# Changes to an antibody Fv directed at the CIDE-N domain of human CIDEB

Target, the CIDE-N domain of the lipid transferase CIDEB: PQRPFRVCDHKRTIRKGLTAATRQELLAKALETLLLNGVLTLVLEEDGTAVDSEDFFQLLEDDTCLMVLQSGQSWSP

Starting Fv: VH: QVQLVQSGAEVKKPGASVKVSCKAFGYDFTVFPMHWVRQAPGQGLEWVGWIIPLIDKTNYAQKFQGRVTMTRDTSISTAYMELSRLRSDDTAVYYCARLASTAGGFDIWGQGTMVTVSS VL: DIQMTQSPSSVSASVGDRVTIACRASESIDDNLNWYQQRPGKAPQLLIYAADNLESGVPSRFSGSGSGTDFTLTINSLQPEDFATYYCQQDYSRPITFGGGTKLEIK

Folding the sequences together gives this model.
């Protein structure tokens, strides 16, 4: 089942609502929607906690705010 | 273990089409973008485009827009690149390549498919 | 489009030499720069990713450096198997682009 999330880039200048059933699907959609090209990692926007497993992703609430990071990028407050 | 195996060499006349296949082994085909890169004889590498198999979305370099179509069949872990209205300057080796799962770069390449376009 | 300019286009060197190859991007690409080795008749092989990270299985005589627009690949103590063509490649933005290549030949 598809669930809604909010996804931003590392500078929080682009924000998009996305639906996904899995972590992998969310990353694939973010890659396309945010016009990114590299390998992406996923963190919580609020505190930078890594979302690095499907198990953890499935525990997230609907409309959770997430940030995607390209190589060399890091979360900042 | 992880590998990409491409279809065999093709000889085509100008104006024809060619469809190259790339079968993936040893990893989850659906979630990794598959890129296509070509190399004319004696020349450098040129990006043609990519497909994201999971969501069936494509992006093509501008010079190939309207002539290239990238597709996939997830049931057999295979990506395809079709190039139409072939011309002699399309003669090249066409590679499929997987983006690495970590910090970038194409870590796995197919063996290449030579496409020769001659009258 | 981000243009990648490699120099030199070719270099002659002897076994044991140290060689550096330069790659310049037409605009900043942060560290999104990869290096490949291509031996004649073979597919490219990844050497360095994200500017300075050595791919698994690549000998330590290879190293990368740089960020932004200026990058280098260094090969310390050349071996016979290192005579090949080298390409840089950016994956910062679409379209993905490669440098023109540097052919490393035996002197």
């Amino acid at each position: 089942p598809q669930r809604p999330f909010r996804v931003c880039d590392h500078k929080r200048t682009i924000r998009k609502g996305l639906t996904a059933a899995t972590r992998q699907e969310l990353l694939a959609k973010a890659l396309e929607t945010l016009l990114l090209n590299g390998v992406l990692t996923l963190v919580l926007e609020e505190d930078g906690t890594a979302v690095d497993s499907e198990d953890f992703f499935q525990l997230l609430e609907d409309d959770t705010c997430l940030m995607v990071l390209q190589s060399g990028q890091s979360w900042s407050p | 273990q992880v590998q990409l195996v491409q279809s065999g060499a093709e000889v085509k006349k100008p104006g024809a089409s060619v469809k190259v296949s790339c079968k993936a082994f040893g990893y989850d085909f659906t979630v990794f973008p598959m890129h296509w890169v070509r190399q004319a004889p004696g020349q450098g590498l040129e990006w043609v485009g990519w497909i994201i198999p999971l969501i069936d979305k494509t992006n093509y370099a501008q010079k190939f827009q309207g002539r290239v179509t990238m597709t996939r069949d997830t049931s057999i872990s295979t990506a395809y690149m079709e190039l139409s209205r072939l011309r002699s300057d399309d003669t090249a080796v066409y590679y499929c390549a997987r983006l690495a799962s970590t910090a970038g770069g194409f870590d796995i390449w197919g063996q290449g498919t030579m496409v020769t376009v001659s009258s | 489009d981000i243009q990648m300019t490699q120099s030199p286009s070719s270099v002659s060197a002897s076994v044991g030499d140290r060689v550096t190859i330069a790659c310049r991007a037409s605009e900043s690409i942060d560290d999104n720069l990869n290096w490949y080795q291509q031996r004649p008749g073979k597919a490219p092989q990844l050497l360095i990713y994200a500017a300075d990270n050595l791919e698994s299985g690549v000998p330590s005589r290879f190293s990368g450096s740089g960020s932004g627009t200026d990058f280098t690949l260094t090969i310390n103590s050349l071996q016979p198997e290192d005579f090949a063509t080298y390409y840089c490649q950016q994956d910062y933005s679409r379209p993905i682009t490669f440098g023109g290549g540097t052919k490393l030949e035996i002197k």

All structures and binding effects described here, however plausible, are computed rather than measured. Numbering is sequential along each chain. H: and L: mark the heavy and light chains, and target residues carry no prefix.

The site comprises a helical face (Gln24, Glu25, Ala28, Lys29, Leu31, Glu32), the following loop (Leu35 to Val39) and a polar loop (Gln70, Ser71, Gln73). Each round modifies the incumbent, the best design so far.

## Round 1: H:L99M/H:A100W/L:S93N

H:Leu99 rests against Gly38 and Val39, while H:Ala100 grazes Val39 and L:Ser93 grazes Asn37. The changes are predicted to be harmful. No reliable pose emerges, possibly because tryptophan is too bulky beside this loop.

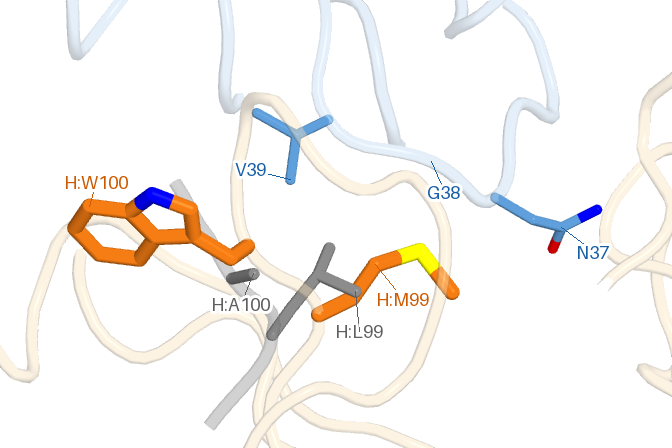
H:L99M/H:A100W near Asn37, Gly38 and Val39, with old side chains gray, new ones orange and target residues blue. The close-ups each come from a single predicted structure, whose polar contacts are dashed; the description keeps to bonds found in a majority of the models.

## Round 2: H:A100L/H:A103S/L:R94Y

H:Ala100 skims Val39, and H:Ala103 makes a backbone hydrogen bond to Ser71. L:Arg94 lies against Leu35 and hydrogen-bonds to Asn37 and the Leu36 backbone. Replacing them is predicted to be harmful. The pose is uncertain, but tyrosine probably cannot reproduce arginine's hydrogen bonding.

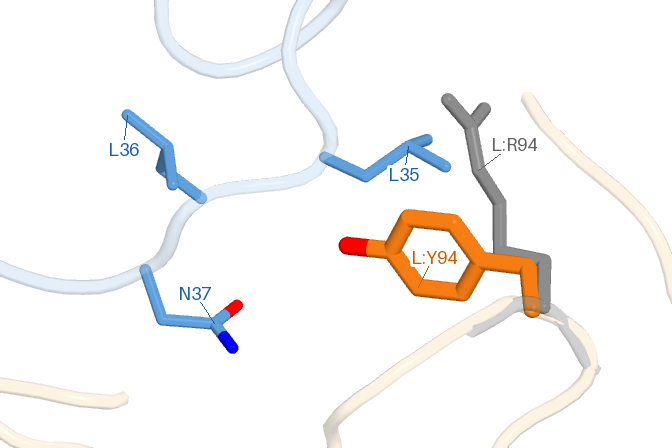
L:R94Y near Leu35, Leu36 and Asn37, with the old binder superposed on the new pose.

## Round 3: H:V31K/H:A100V/L:D31N

H:Val31 contacts Gln24, H:Ala100 brushes Val39, and L:Asp31 just reaches Ser71 and Gly72. The predicted effect is harmful. Without a dependable pose, the cause remains open.

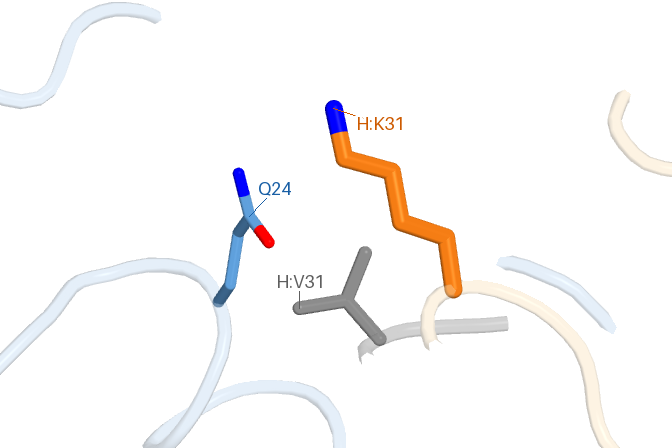
H:V31K beside Gln24.

## Round 4: H:L54R/H:I55K/H:A103Y

H:Leu54 meets Glu25, H:Ile55 covers Ala28 and Lys29, and the H:Ala103 backbone bonds to Ser71. This set is predicted to be harmful. The Fv cannot be placed reliably; charged side chains may suit the surface around Ala28 poorly, despite nearby glutamates.

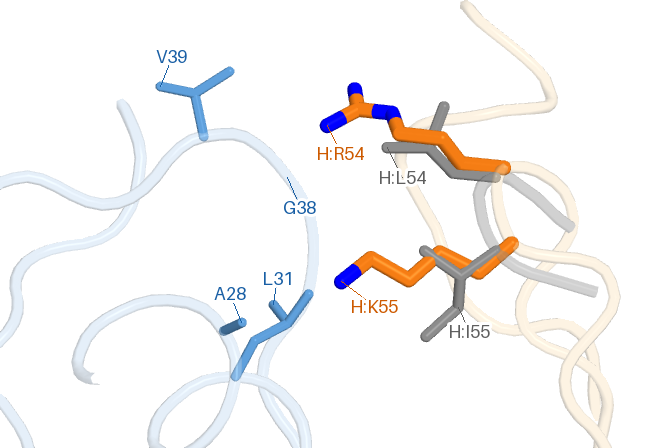
H:L54R/H:I55K with Ala28, Leu31, Gly38 and Val39, the old binder overlaid on the new pose.

## Round 5: H:I55E/L:D91T/L:S93N

H:Ile55 sits on Ala28 and Lys29. Both light-chain residues graze Asn37, and L:Asp91 also grazes Gly38. A harmful effect is predicted. No trustworthy pose results, perhaps because burying glutamate against Ala28 is costly.

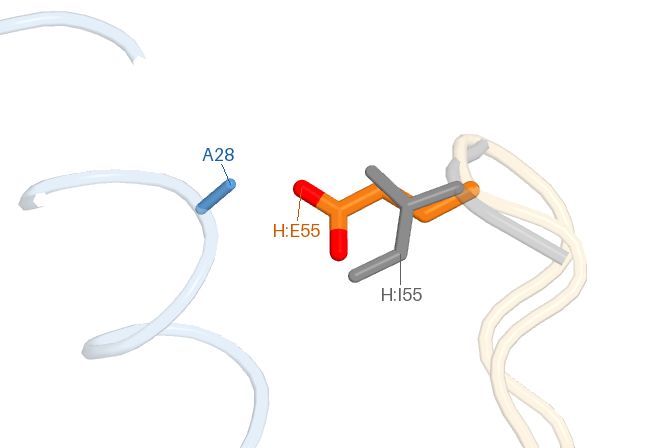
H:I55E near Ala28, with the old binder superposed on the new pose.

## Round 6: H:S101V/H:A103Y/L:D31T

H:Ser101 skims Val39, H:Ala103 bonds to Ser71, and L:Asp31 brushes Ser71 and Gly72. Together the changes are predicted to be harmful. The pose is unresolved, though tyrosine might crowd the polar loop.

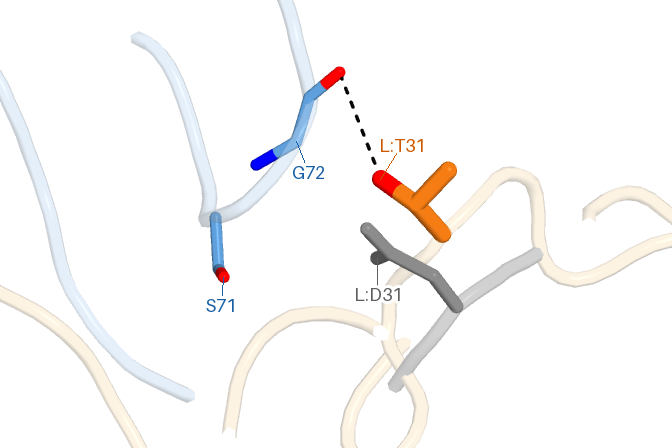
L:D31T beside Ser71 and Gly72.

## Round 7: H:A103S/L:N32Y/L:S93G

H:Ala103 bonds to Ser71, which L:Asn32 only grazes, and L:Ser93 skims Asn37. The combination is predicted to be helpful and becomes the incumbent.

L:Tyr32 hydrogen-bonds to Gln70 and Gln73, and L:Asp91 gains a backbone hydrogen bond to Asn37, although H:Ser103 loses the Ser71 bond. Tyrosine's longer reach toward the glutamine amides is a likely contributor, but it is not tested alone.

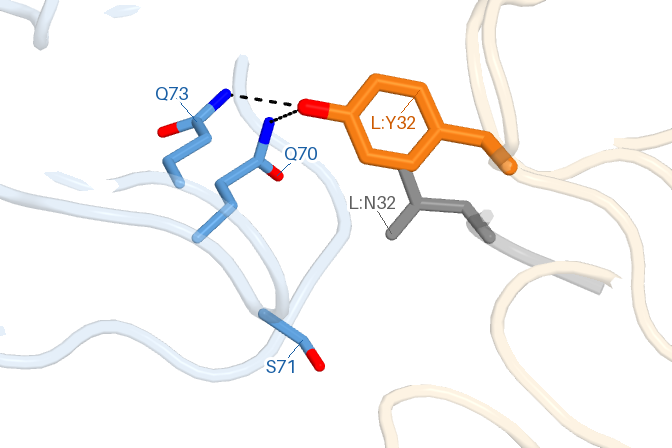
L:N32Y with Gln70, Ser71 and Gln73.

## Round 8: H:L99Q/H:S103A/L:G93S

H:Leu99 lies against Gly38 and Val39, while H:Ser103 and L:Gly93 lightly touch Ser71 and Asn37, respectively. The changes are predicted to be very harmful, and no reliable pose remains. Polar glutamine may fit poorly at H:99, but the two reversions could also matter.

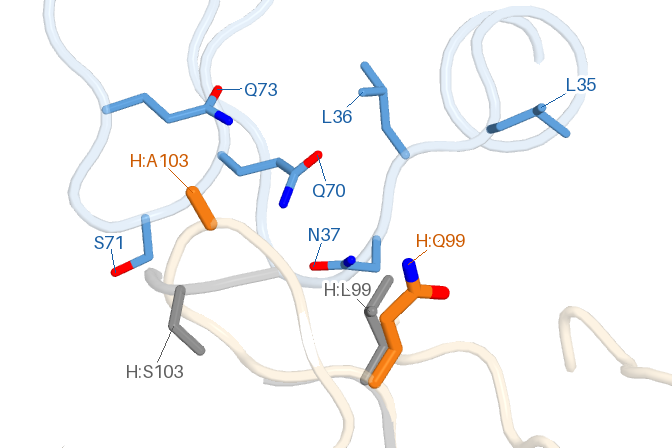
H:L99Q/H:S103A with Leu35 to Asn37, Gln70, Ser71 and Gln73, the old binder overlaid on the new pose.

## Round 9: H:F32L/H:A100S

H:Phe32 has no consistent target contact, and H:Ala100 only brushes Val39. This pair is predicted to be very helpful and is carried forward.

Neither new residue adds a contact, but neighboring H:Pro33 now meets Leu31. The heavy-chain loops may settle differently, though the contacts hardly explain so large a gain.

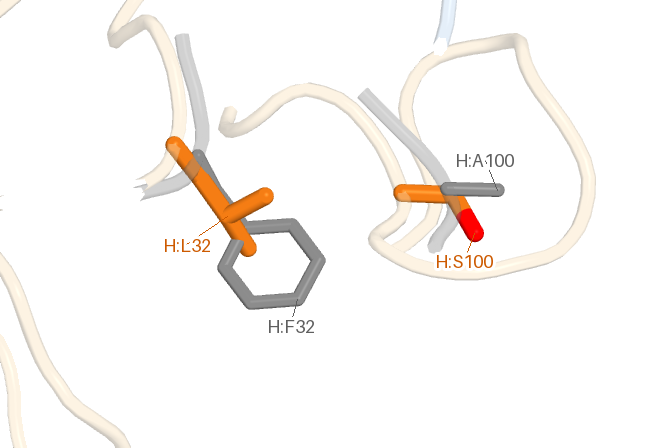
H:F32L/H:A100S, with no target residue near enough to draw.

## Round 10: H:I55F/H:L99Y/L:R94V

H:Ile55 covers Ala28 and Lys29, and H:Leu99 meets Gly38. L:Arg94 hydrogen-bonds to Asn37 and the Leu31 and Leu36 backbones. Their replacement is predicted to be very harmful. The pose is uncertain; valine's side chain cannot form those bonds, and the aromatic rings may be too large.

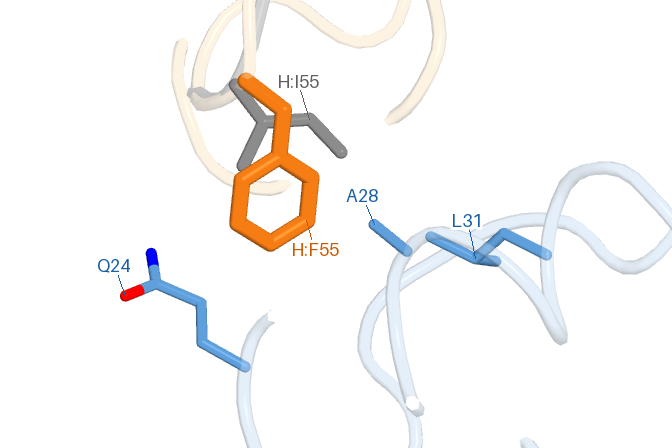
H:I55F with Gln24, Ala28 and Leu31, the old binder superposed on the new pose.

## Round 11: H:L99V/H:S101E/L:D31S

H:Leu99 contacts Gly38, H:Ser101 grazes Val39, and L:Asp31 now lacks a steady partner. Predicted to be slightly helpful, these changes enter the incumbent.

H:Val99 still meets Gly38, and H:Ser103 gains a backbone hydrogen bond to Ser71, while H:Leu54 loses contact with Ala28. That trade may explain the small margin.

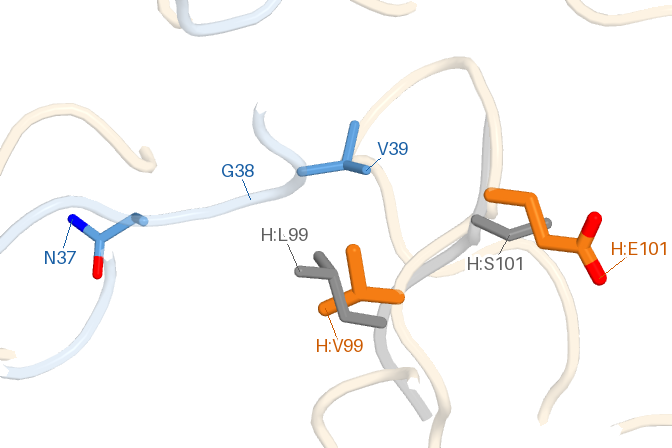
H:L99V/H:S101E near Asn37, Gly38 and Val39.

## Round 12: H:V99T/H:E101I/L:D91Q

H:Val99 rests on Gly38, H:Glu101 skims Val39, and L:Asp91 has a backbone hydrogen bond to Asn37. The predicted effect is neutral, so the incumbent stays.

L:Gln91 bonds to the Asn37 backbone, H:Trp50 reaches Asn37, and L:Arg94 forms a salt bridge with Glu32. Looser contact at H:Thr99 and loss of the Ser71 bond may cancel these gains.

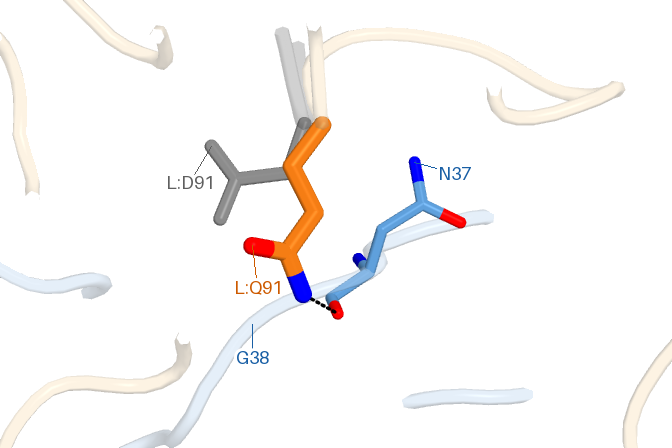
L:D91Q beside Asn37 and Gly38.

## Round 13: H:L54R/H:G104N

H:Leu54 lies against Gln24 and Glu25, and H:Gly104 brushes Gly38, Val39 and Ser71. The pair is predicted to be very harmful.

H:Arg54 additionally reaches Ala28, but H:Val31, H:Lys57 and H:Val99 lose their contacts with Gln24, Glu32 and Gly38, respectively. Either larger side chain may shift the Fv on the target.

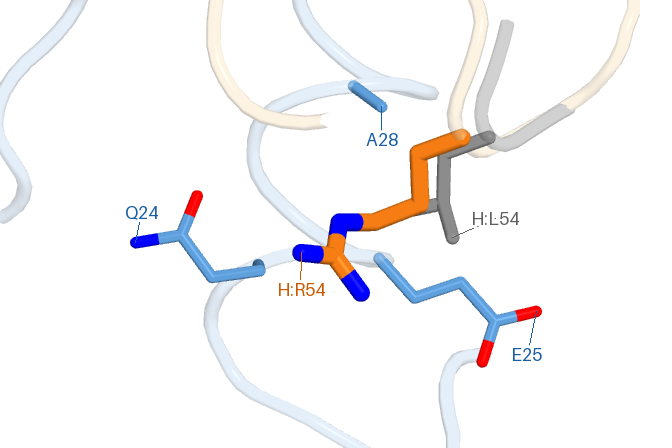
H:L54R with Gln24, Glu25 and Ala28.

## Round 14: H:V99F/L:Y32E

H:Val99 meets Gly38, while L:Tyr32 leans on Gln70 and bonds to Gln73. Changing both is predicted to be harmful.

H:Phe99 keeps the Gly38 contact, but L:Glu32 only skims the polar loop, and the H:Ser103 bond to Ser71 disappears. A looser hold on that loop is a plausible cause.

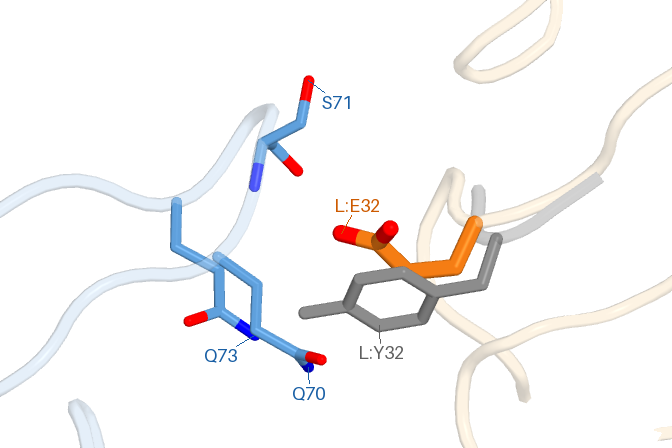
L:Y32E near Gln70, Ser71 and Gln73.

## Round 15: H:S103I/L:Y32H

H:Ser103 bonds to Ser71, and L:Tyr32 engages Gln70 and Gln73. The prediction is that these changes are harmful.

H:Ile103 keeps the backbone bond. L:His32 touches Gln70 but loses the Gln73 bond, probably because it is shorter than tyrosine. H:Ile52 and H:Lys57 also lose contact with Glu32.

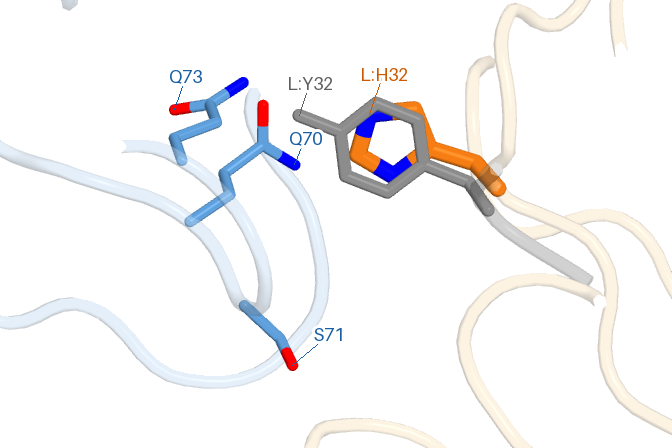
L:Y32H near Gln70, Ser71 and Gln73.

## Round 16: H:K57N/H:E101M/L:I96N

H:Lys57 contacts Glu32, H:Glu101 grazes Val39, and L:Ile96 sits against Asn37. A very harmful effect is predicted.

H:Asn57 still meets Glu32, but L:Asn96 scarcely reaches Asn37, and L:Arg94 loses its hydrogen bond there. Disruption around Asn37 may outweigh a new bond from H:Asn59 to Glu32.

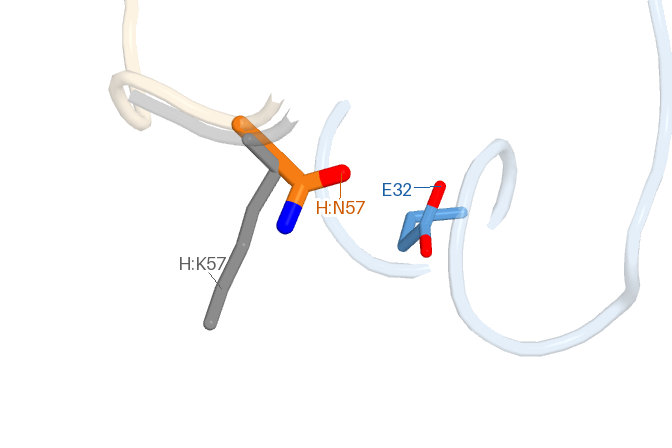
H:K57N beside Glu32.

## The resulting design and what the site favors

The best design is the incumbent from round 11, predicted to bind far better than the start, with a moderately confident interface. It carries H:F32L/H:L99V/H:A100S/H:S101E/H:A103S and L:D31S/L:N32Y/L:S93G.

Final Fv: VH: QVQLVQSGAEVKKPGASVKVSCKAFGYDFTVLPMHWVRQAPGQGLEWVGWIIPLIDKTNYAQKFQGRVTMTRDTSISTAYMELSRLRSDDTAVYYCARVSETSGGFDIWGQGTMVTVSS VL: DIQMTQSPSSVSASVGDRVTIACRASESIDSYLNWYQQRPGKAPQLLIYAADNLESGVPSRFSGSGSGTDFTLTINSLQPEDFATYYCQQDYGRPITFGGGTKLEIK

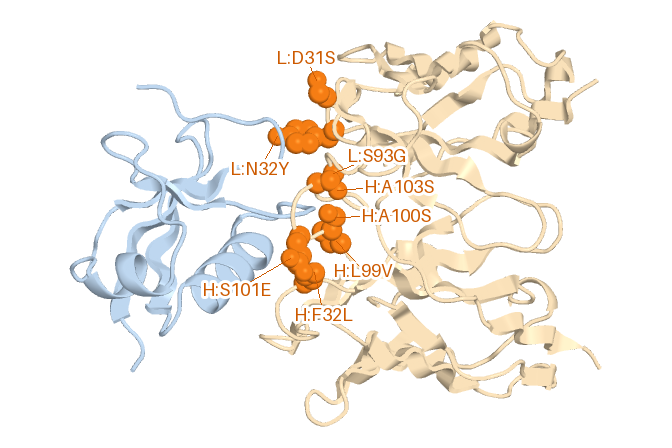
The final complex, with the target pale blue, the binder pale orange and changed side chains as orange spheres.

Because every change is tested alongside others, preferences at single positions are inferences. On the helix, the predictions favor a largely nonpolar surface: H:Pro33, H:Trp50 and H:Ile52 around Leu31, H:Val31 and H:Leu54 at Gln24, and H:Ile55 over Ala28. Around Asn37, they favor the hydrogen-bond donors of L:Arg94, backbone bonds from L:Asp91 and L:Tyr92, and aliphatic L:Ile96. At the polar loop, they favor L:Tyr32, which offers both a ring and a distant hydroxyl.

Modest side chains appear to suit H:99 and H:100, with H:Ser100 favored together with H:Leu32, while H:101 seems tolerant. The predictions argue against arginine at H:54, charged or aromatic residues at H:55, aromatic rings at H:99, larger hydrophobic residues at H:100 or H:103, and replacing L:Tyr32 or L:Arg94.